Target, an XRE-family helix-turn-helix transcriptional regulator from Cytophagales (possibly one domain of it): MSDFLRVKRLREYLELSENQFSKRIGVAQTTYNRFEKGLTSLPGEALAKIARLFSVDTNWLLLGEGGEDPVFSNREKNIVSEPSSNYVTILKDELIDLQRKALKREEEKNEELKKQISQLKND

Starting binder, a 120-residue nanobody: QVQLQESGGGLVQAGGSLRLSCAASGSIKYLNRMDWDRQAPGKQRELVATIIVTSVKQYADSVKGRFTISRDNAKNTVYLQMNSLKPEDTAVYYCNAYVEDLDGSLYDYWGQGTQVTVSS

This is the structural model for those sequences.
Amino acid sequence: MSDFLRVKRLREYLELSENQFSKRIGVAQTTYNRFEKGLTSLPGEALAKIARLFSVDTNWLLLGEGGEDPVFSNREKNIVSEPSSNYVTILKDELIDLQRKALKREEEKNEELKKQISQLKND
Amino acid sequence: QVQLQESGGGLVQAGGSLRLSCAASGSIKYLNRMDWDRQAPGKQRELVATIIVTSVKQYADSVKGRFTISRDNAKNTVYLQMNSLKPEDTAVYYCNAYVEDLDGSLYDYWGQGTQVTVSS
């Protein structure tokens, strides 16, 4: 499932309009509408805000782990702090790490598909 | 500042029902999440029920099917309907709210708790 479809699924699950959702995450409505259609990407800060504001599991949000329905974070691990300059820096680092995990998984999927194609060609 | 006021605790016989309330007041732009936690004597605090925004509800396995969380958006109040109560539900129940204030900052607030005692 594409990342924009997951975010759309989350928004519908929360029963928020596109306008309400975009305002909460700090994204212009037109930018958000284009994102939900797969025409553009969201800024990393917006993705971090989605995870924090709505307690969404970042492996589900970025990688699709857990299926089509939203997966929410285990709250027991979270001491929620106010946004700050340090908070924004930490969120960017966490986002970079998650993007690296997502890239590694795409590379692994591509290698698996290449092996499957090679096996079919040998038959 | 945001304050949380719990109410509705008390003594009830096993099999009975109670309804807990948590009213949030103060400088609230959005109530993003409200939780009910409980802590029994000698045990760690555990998450019982969560409501995210208005409609996403989650429950601990031990209370699923018996407890219902709901929210009155007009009053910034969250409820925990507790049915088919058991002695093991005896605990102090705490309200927690994850709030976006009028300045856009995000904070967790905790109530002081309300005692629920279920007699056998």

At the starting site, binder CDR2 covered a largely hydrophobic patch formed by target Tyr13, Leu14, Leu16, Phe54 and Phe72. Binder Asp35 and Asp37 formed salt bridges with target Arg75, CDR1 met target Arg24, and CDR3 reached target Leu53 and Glu82. Numbering is sequential along each chain, not an antibody scheme. All structures and binding effects came from computation, not experiment. Edits always refer to the binder.

For T54K+S55L+V56I+L106I, the predicted verdict was much weaker binding. Binder Ser55 had hydrogen-bonded to the target Tyr13 backbone, Val56 had rested against target Tyr13, Leu14 and Phe72, and Leu106 against target Leu53. Thr54 had only grazed the target. The mutant could not be placed reliably, and no single edit could be blamed.

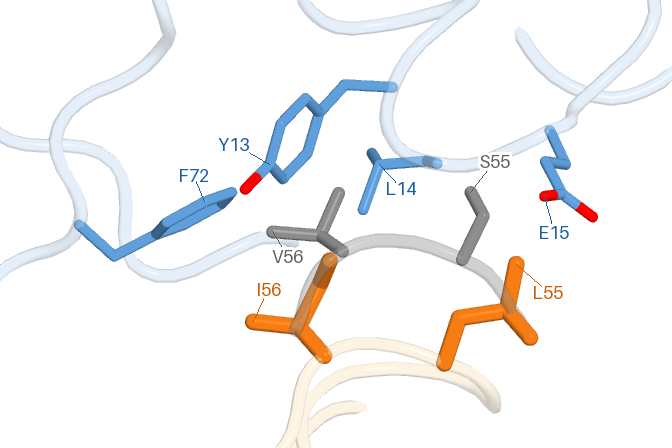
V56I and S55L are shown near target Tyr13, Leu14, Glu15 and Phe72, with old side chains gray, new ones orange and target residues blue. Only one of the repeated predictions is pictured each time, with dashes for its possible hydrogen bonds; the discussion ignores those that don't recur across predictions.

R33N+D35E+N96Y+Y98F was a predicted loss for binding. Binder Arg33 and Asp35 had flanked target Arg75, which Asn96 brushed, while Tyr98 skimmed target Arg52 and Leu53. The new arrangement was uncertain, but disturbing the Arg75 salt bridge was a plausible cause.

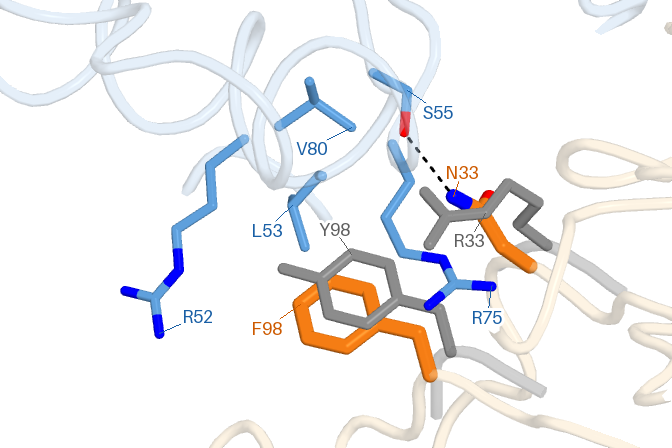
R33N and Y98F are shown near target Arg52, Leu53, Ser55 and Arg75.

Under Y98L, predicted binding held about steady. Like tyrosine, leucine at this CDR3 position only brushed target Arg52 and Leu53, now also Tyr87, suggesting that the ring contributed little in this pose. Binder Ser55 lost its hydrogen bond to target Tyr13. The edit was not kept.

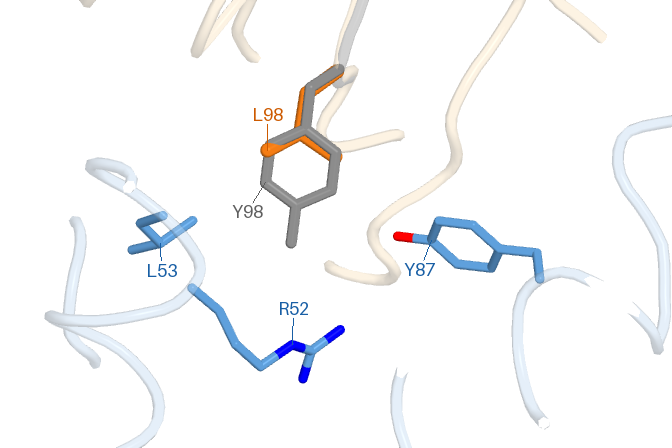
Y98L is shown near target Arg52, Leu53 and Tyr87.

Relative to the running best, still the starting design, L106T+D108E was predicted to disfavor complex formation. Binder Asp108 had scarcely reached target Val80, so shortening Leu106 beside target Leu53 seemed the likelier cause, although no dependable pose confirmed this.

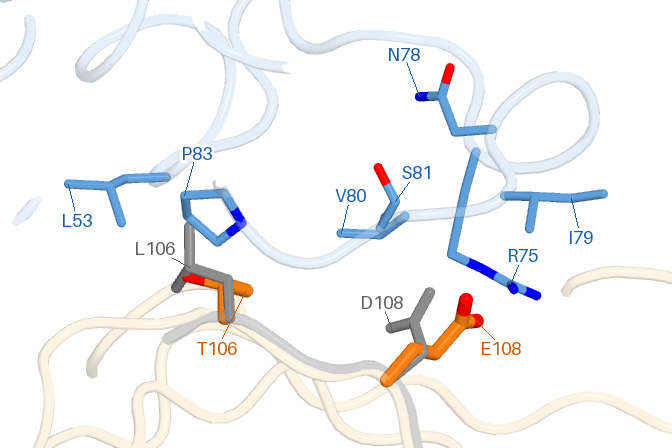
D108E and L106T are overlaid on the earlier pose near target Leu53, Ile79 and Val80.

With V56M, the binder was expected to bind less tightly. Its placement became uncertain, suggesting that compact valine suited the space among target Tyr13, Leu14 and Phe72 better than a longer, flexible side chain.

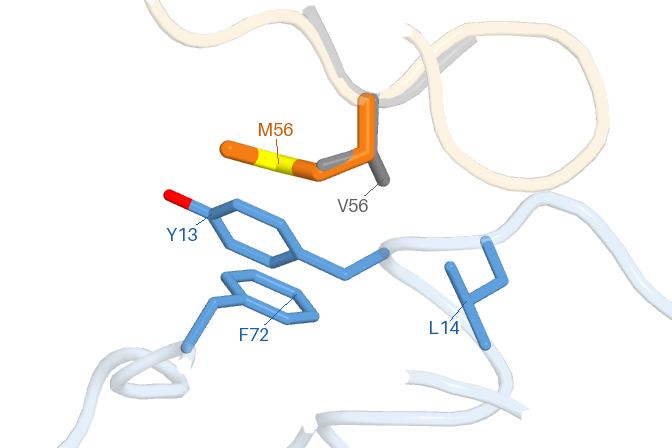
V56M is shown near target Tyr13, Leu14 and Phe72.

The S55R+V56I mutant showed a loss of predicted affinity and had no well-defined pose. Both edits enlarged CDR2 residues beside target Tyr13, so crowding was possible. Any attraction between the arginine and target Glu15 apparently did not compensate.

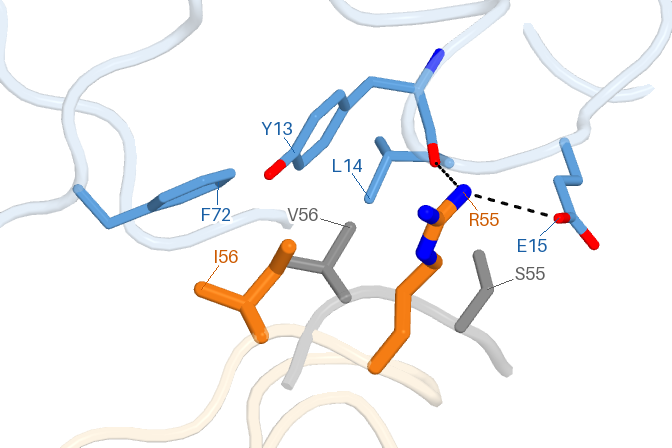
V56I and S55R are shown near target Tyr13, Leu14, Glu15 and Phe72.

The computed verdict on S55N+V56Y was far weaker binding. No reliable complex emerged. A large ring replacing binder Val56 may have fitted poorly among target Tyr13, Leu14 and Phe72, though the asparagine could also have contributed.

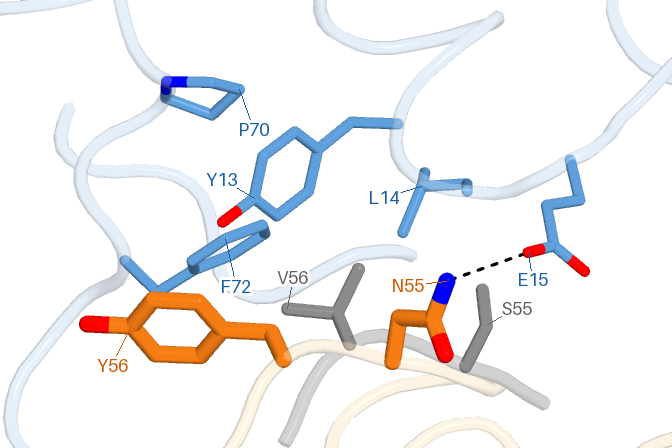
V56Y and S55N are shown near target Tyr13, Leu14, Pro70 and Phe72.

R33F+S55R amounted to a large predicted loss. Binder Arg33 had hydrogen-bonded to target Ser55 and lain against target Arg75, and phenylalanine has no side-chain donor to replace that bond. The binder's own Ser55 hydroxyl was also removed, and the uncertain pose left the two effects unresolved.

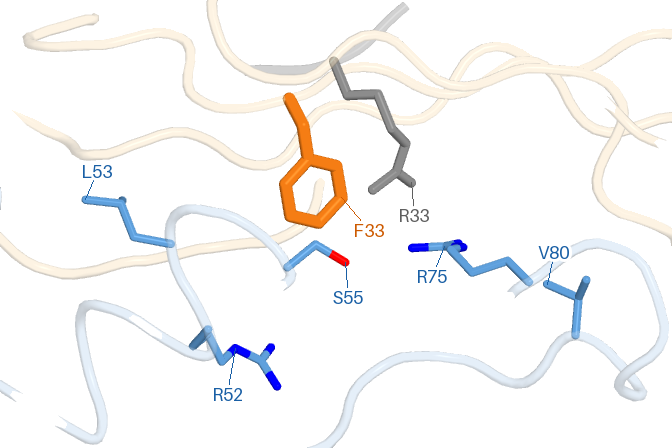
R33F is shown near target Leu53, Ser55 and Arg75.

As for L106V, modelled binding worsened. The binder could not be positioned with confidence, but the shorter, beta-branched valine may have fallen short of target Leu53.

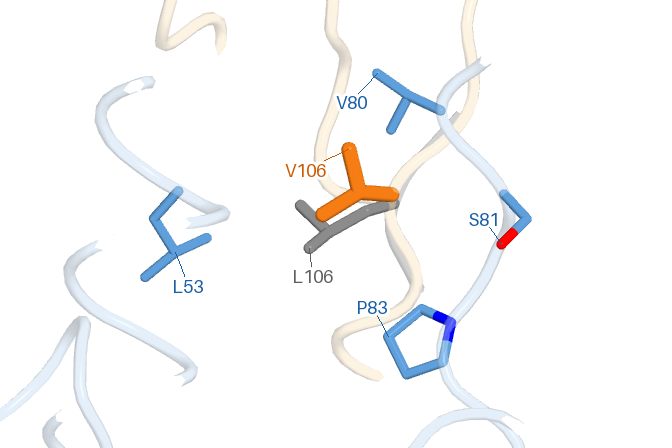
L106V is overlaid on the earlier pose near target Leu53, Val80 and Pro83.

L106K was predicted to favor complex formation, and the mutant became the running best. The lysine gave up the target Leu53 contact and lay near the like-charged target Arg52, hardly favorable in itself. The gain more plausibly came from a shifted pose, in which binder Glu100 formed a salt bridge with Arg52 and binder Asn32 met target Phe54.

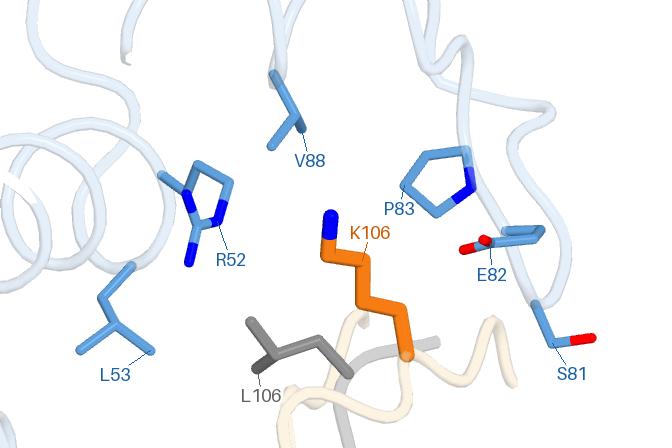
L106K is shown near target Arg52, Leu53 and Glu82.

With S55T+E100H added, tighter binding was expected, and both edits were carried forward. Binder Thr55 kept serine's hydrogen bond to the target Tyr13 backbone, though not a second that serine had by then made to Leu14. Binder His100 lay against target Arg52, replacing the salt bridge. The pose moved again, bringing binder Leu102 onto target Leu53 and Lys106 into a salt bridge with target Glu76. These gains may have outweighed the losses, but neither edit was tested alone.

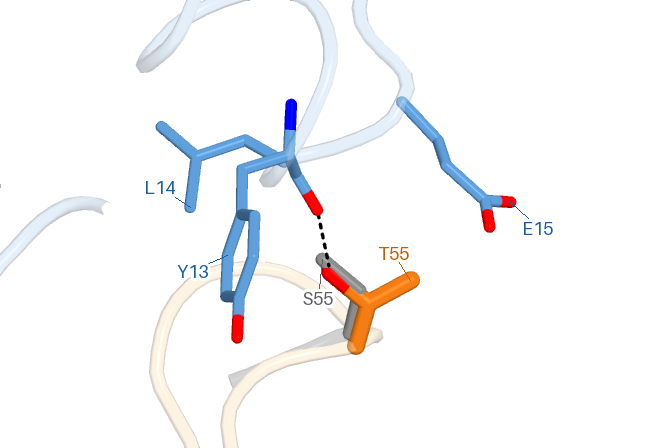
S55T is shown near target Tyr13, Leu14 and Glu15.

Compared with this new running best, D108N showed lower predicted affinity. Binder Asp108 had lacked a steady partner, whereas in a shifted pose the asparagine met target Ile79 and binder Leu102 reached target Gly26. These added contacts did not explain the loss.

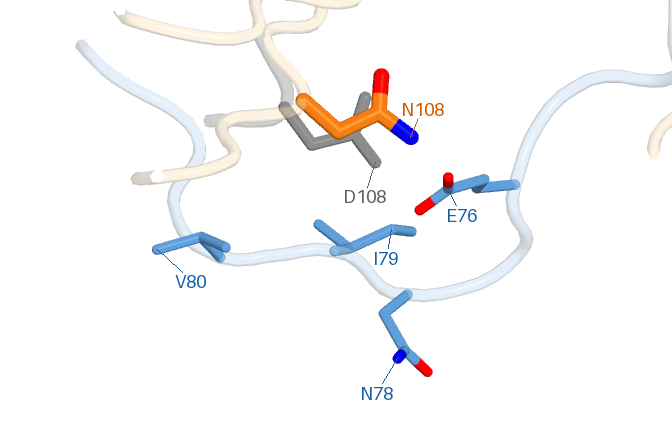
D108N is shown near target Glu76, Asn78 and Ile79.

For the reversion K106L, the predicted verdict was much weaker binding. Leucine returned to target Leu53, giving up lysine's salt bridge with target Glu76 and its contact with Tyr87. As the binder moved, its Asn32 lost target Leu53 and Phe54, and its Arg33 lost the target Ser73 backbone. Lysine therefore appeared to support the whole pose.

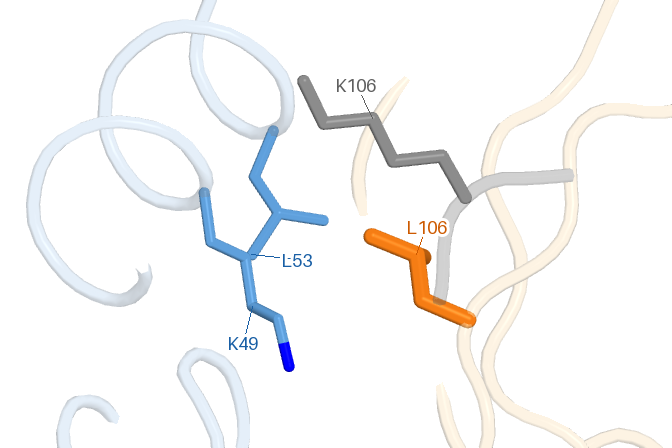
K106L is shown near target Lys49 and Leu53.

Y30K+R33N+I52E+N96A was a heavy loss in predicted binding, with no trustworthy pose. It put a positive charge where binder Tyr30 had met target Arg24, and a negative one where Ile52 had met target Phe54 and Phe72. It also replaced binder Arg33 and Asn96, hydrogen-bond partners of target Ser55, Ser73 and Arg75. Any of these could have been costly.

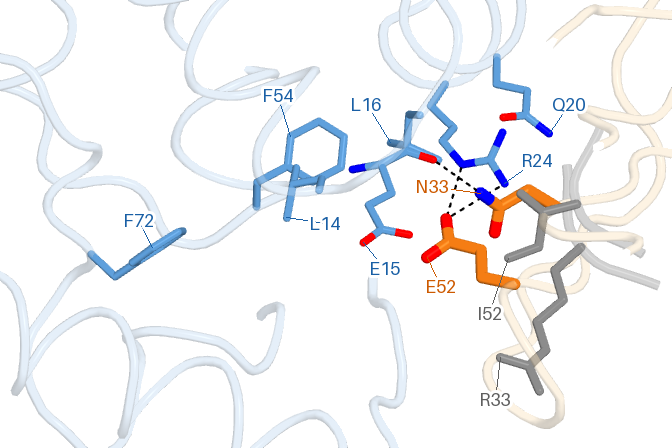
R33N and I52E are shown near target Leu14, Arg24, Phe54 and Phe72.

Under I52L+V56H+N96S+Y107F, computed binding worsened sharply. Binder Tyr107 had lacked a stable contact, so suspicion fell on reshaping Ile52 and Val56 beside target Phe72, or on shortening Asn96 beside target Arg75. The complex was too uncertain to distinguish these.

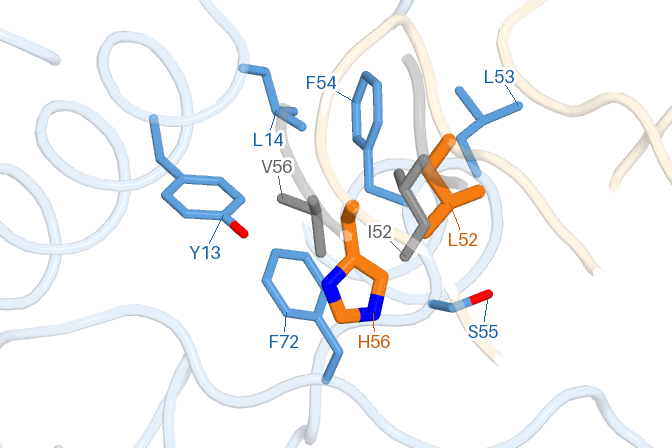
I52L and V56H are shown near target Tyr13, Phe54 and Phe72.

Relative to the running best, T55Y+D108N was predicted to disfavor the complex strongly. In an altered pose, binder Tyr55 still touched target Glu15 but lost threonine's hydrogen bond to the Tyr13 backbone, while Asn108 found no steady partner. Losing that bond without a replacement may have been the main cost.

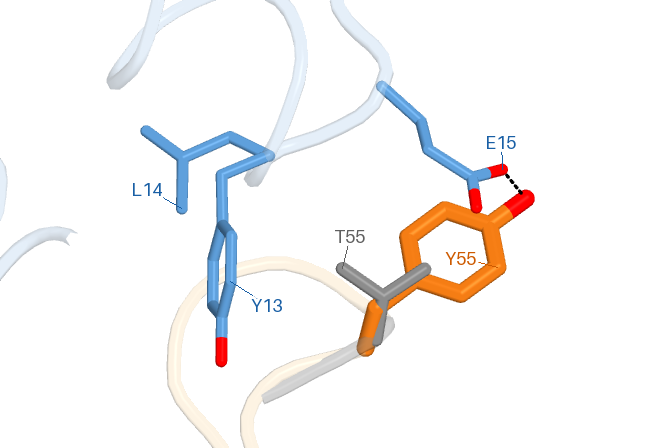
T55Y is shown near target Tyr13, Leu14 and Glu15.

With T54N+D108N, the binder was expected to bind less tightly. The pose shifted, binder residue 54 lost its faint contact with target Leu14, and Asn108 merely grazed target Ser81 and Glu82. Since D108N alone had also been unfavorable, T54N was not necessarily responsible.

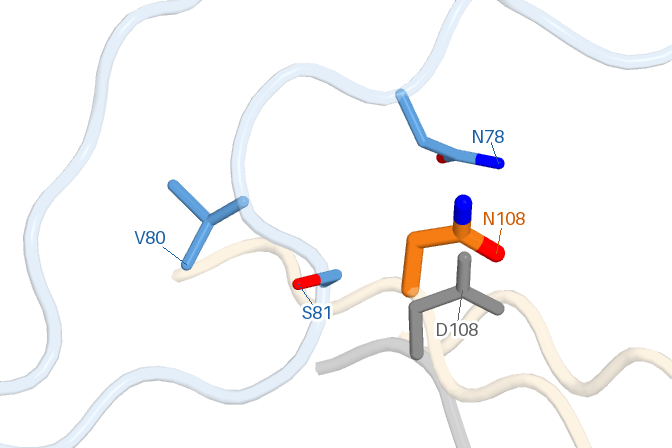
D108N is shown near target Asn78, Val80 and Ser81.

The T54N+T55Y+Y98F+D108N mutant showed a gain in predicted affinity and became the running best. In a new pose, binder Asn54 hydrogen-bonded to the target Leu14 backbone and touched Glu15. Binder Tyr55 traded threonine's hydrogen bond for contact with the rings of target Tyr13 and Phe72, while Val56 left Phe72. Binder Phe98 kept tyrosine's contact with target Ile79 and added Glu76, and Asn108 also met Ile79. Binder Ile52 gained target Leu14, and Lys57 reached target Phe72 and Asn74. Three of these edits had appeared in unfavorable pairs, so the benefit seemed to depend on the combination, with Asn54 perhaps supplying the backbone bond that Tyr55 gave up.

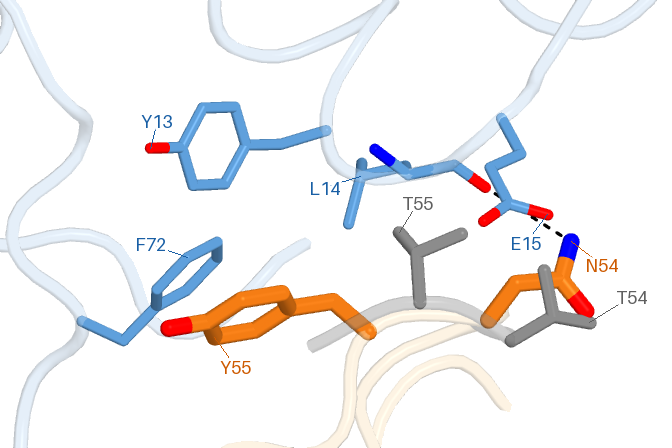
T55Y and T54N are shown near target Tyr13, Leu14, Glu15 and Phe72.

The best design overall carried T54N+S55Y+Y98F+E100H+L106K+D108N. It was predicted to bind far better than the starting design, with a confidently modelled interface. Its sequence was: QVQLQESGGGLVQAGGSLRLSCAASGSIKYLNRMDWDRQAPGKQRELVATIIVNYVKQYADSVKGRFTISRDNAKNTVYLQMNSLKPEDTAVYYCNAFVHDLDGSKYNYWGQGTQVTVSS

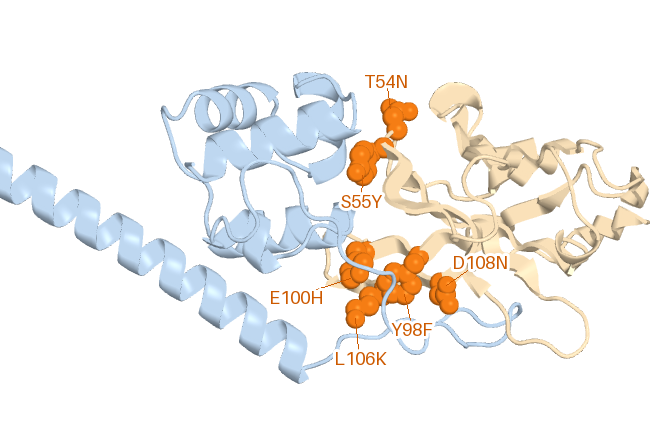
The whole final complex is shown with the target pale blue, the binder pale orange and side chains differing from the start as orange spheres.

The predictions favored a binder that covered target Tyr13, Leu14, Leu16, Phe54 and Phe72 with hydrophobic side chains (Ile52, Val53 and, in combination, Tyr55) while hydrogen-bonding to the backbone at target Tyr13 or Leu14. Target Arg75 was served by acidic Asp35 and Asp37, with Asn96 and Arg33 alongside, and target Arg24 by Tyr30 and Asn32. In CDR3, the clearest preference was for lysine at 106, which ultimately paired with target Glu76 and Glu94. Binder Phe98, His100 and Leu102 supplied ring and aliphatic surfaces for target Ile79, Arg52 and Leu53, respectively. The predictions argued against enlarging binder Val56, placing aliphatic residues at 106, or introducing D108N alone. Replacing binder Arg33 or Ile52 also looked unfavorable, although those edits were tested only alongside others.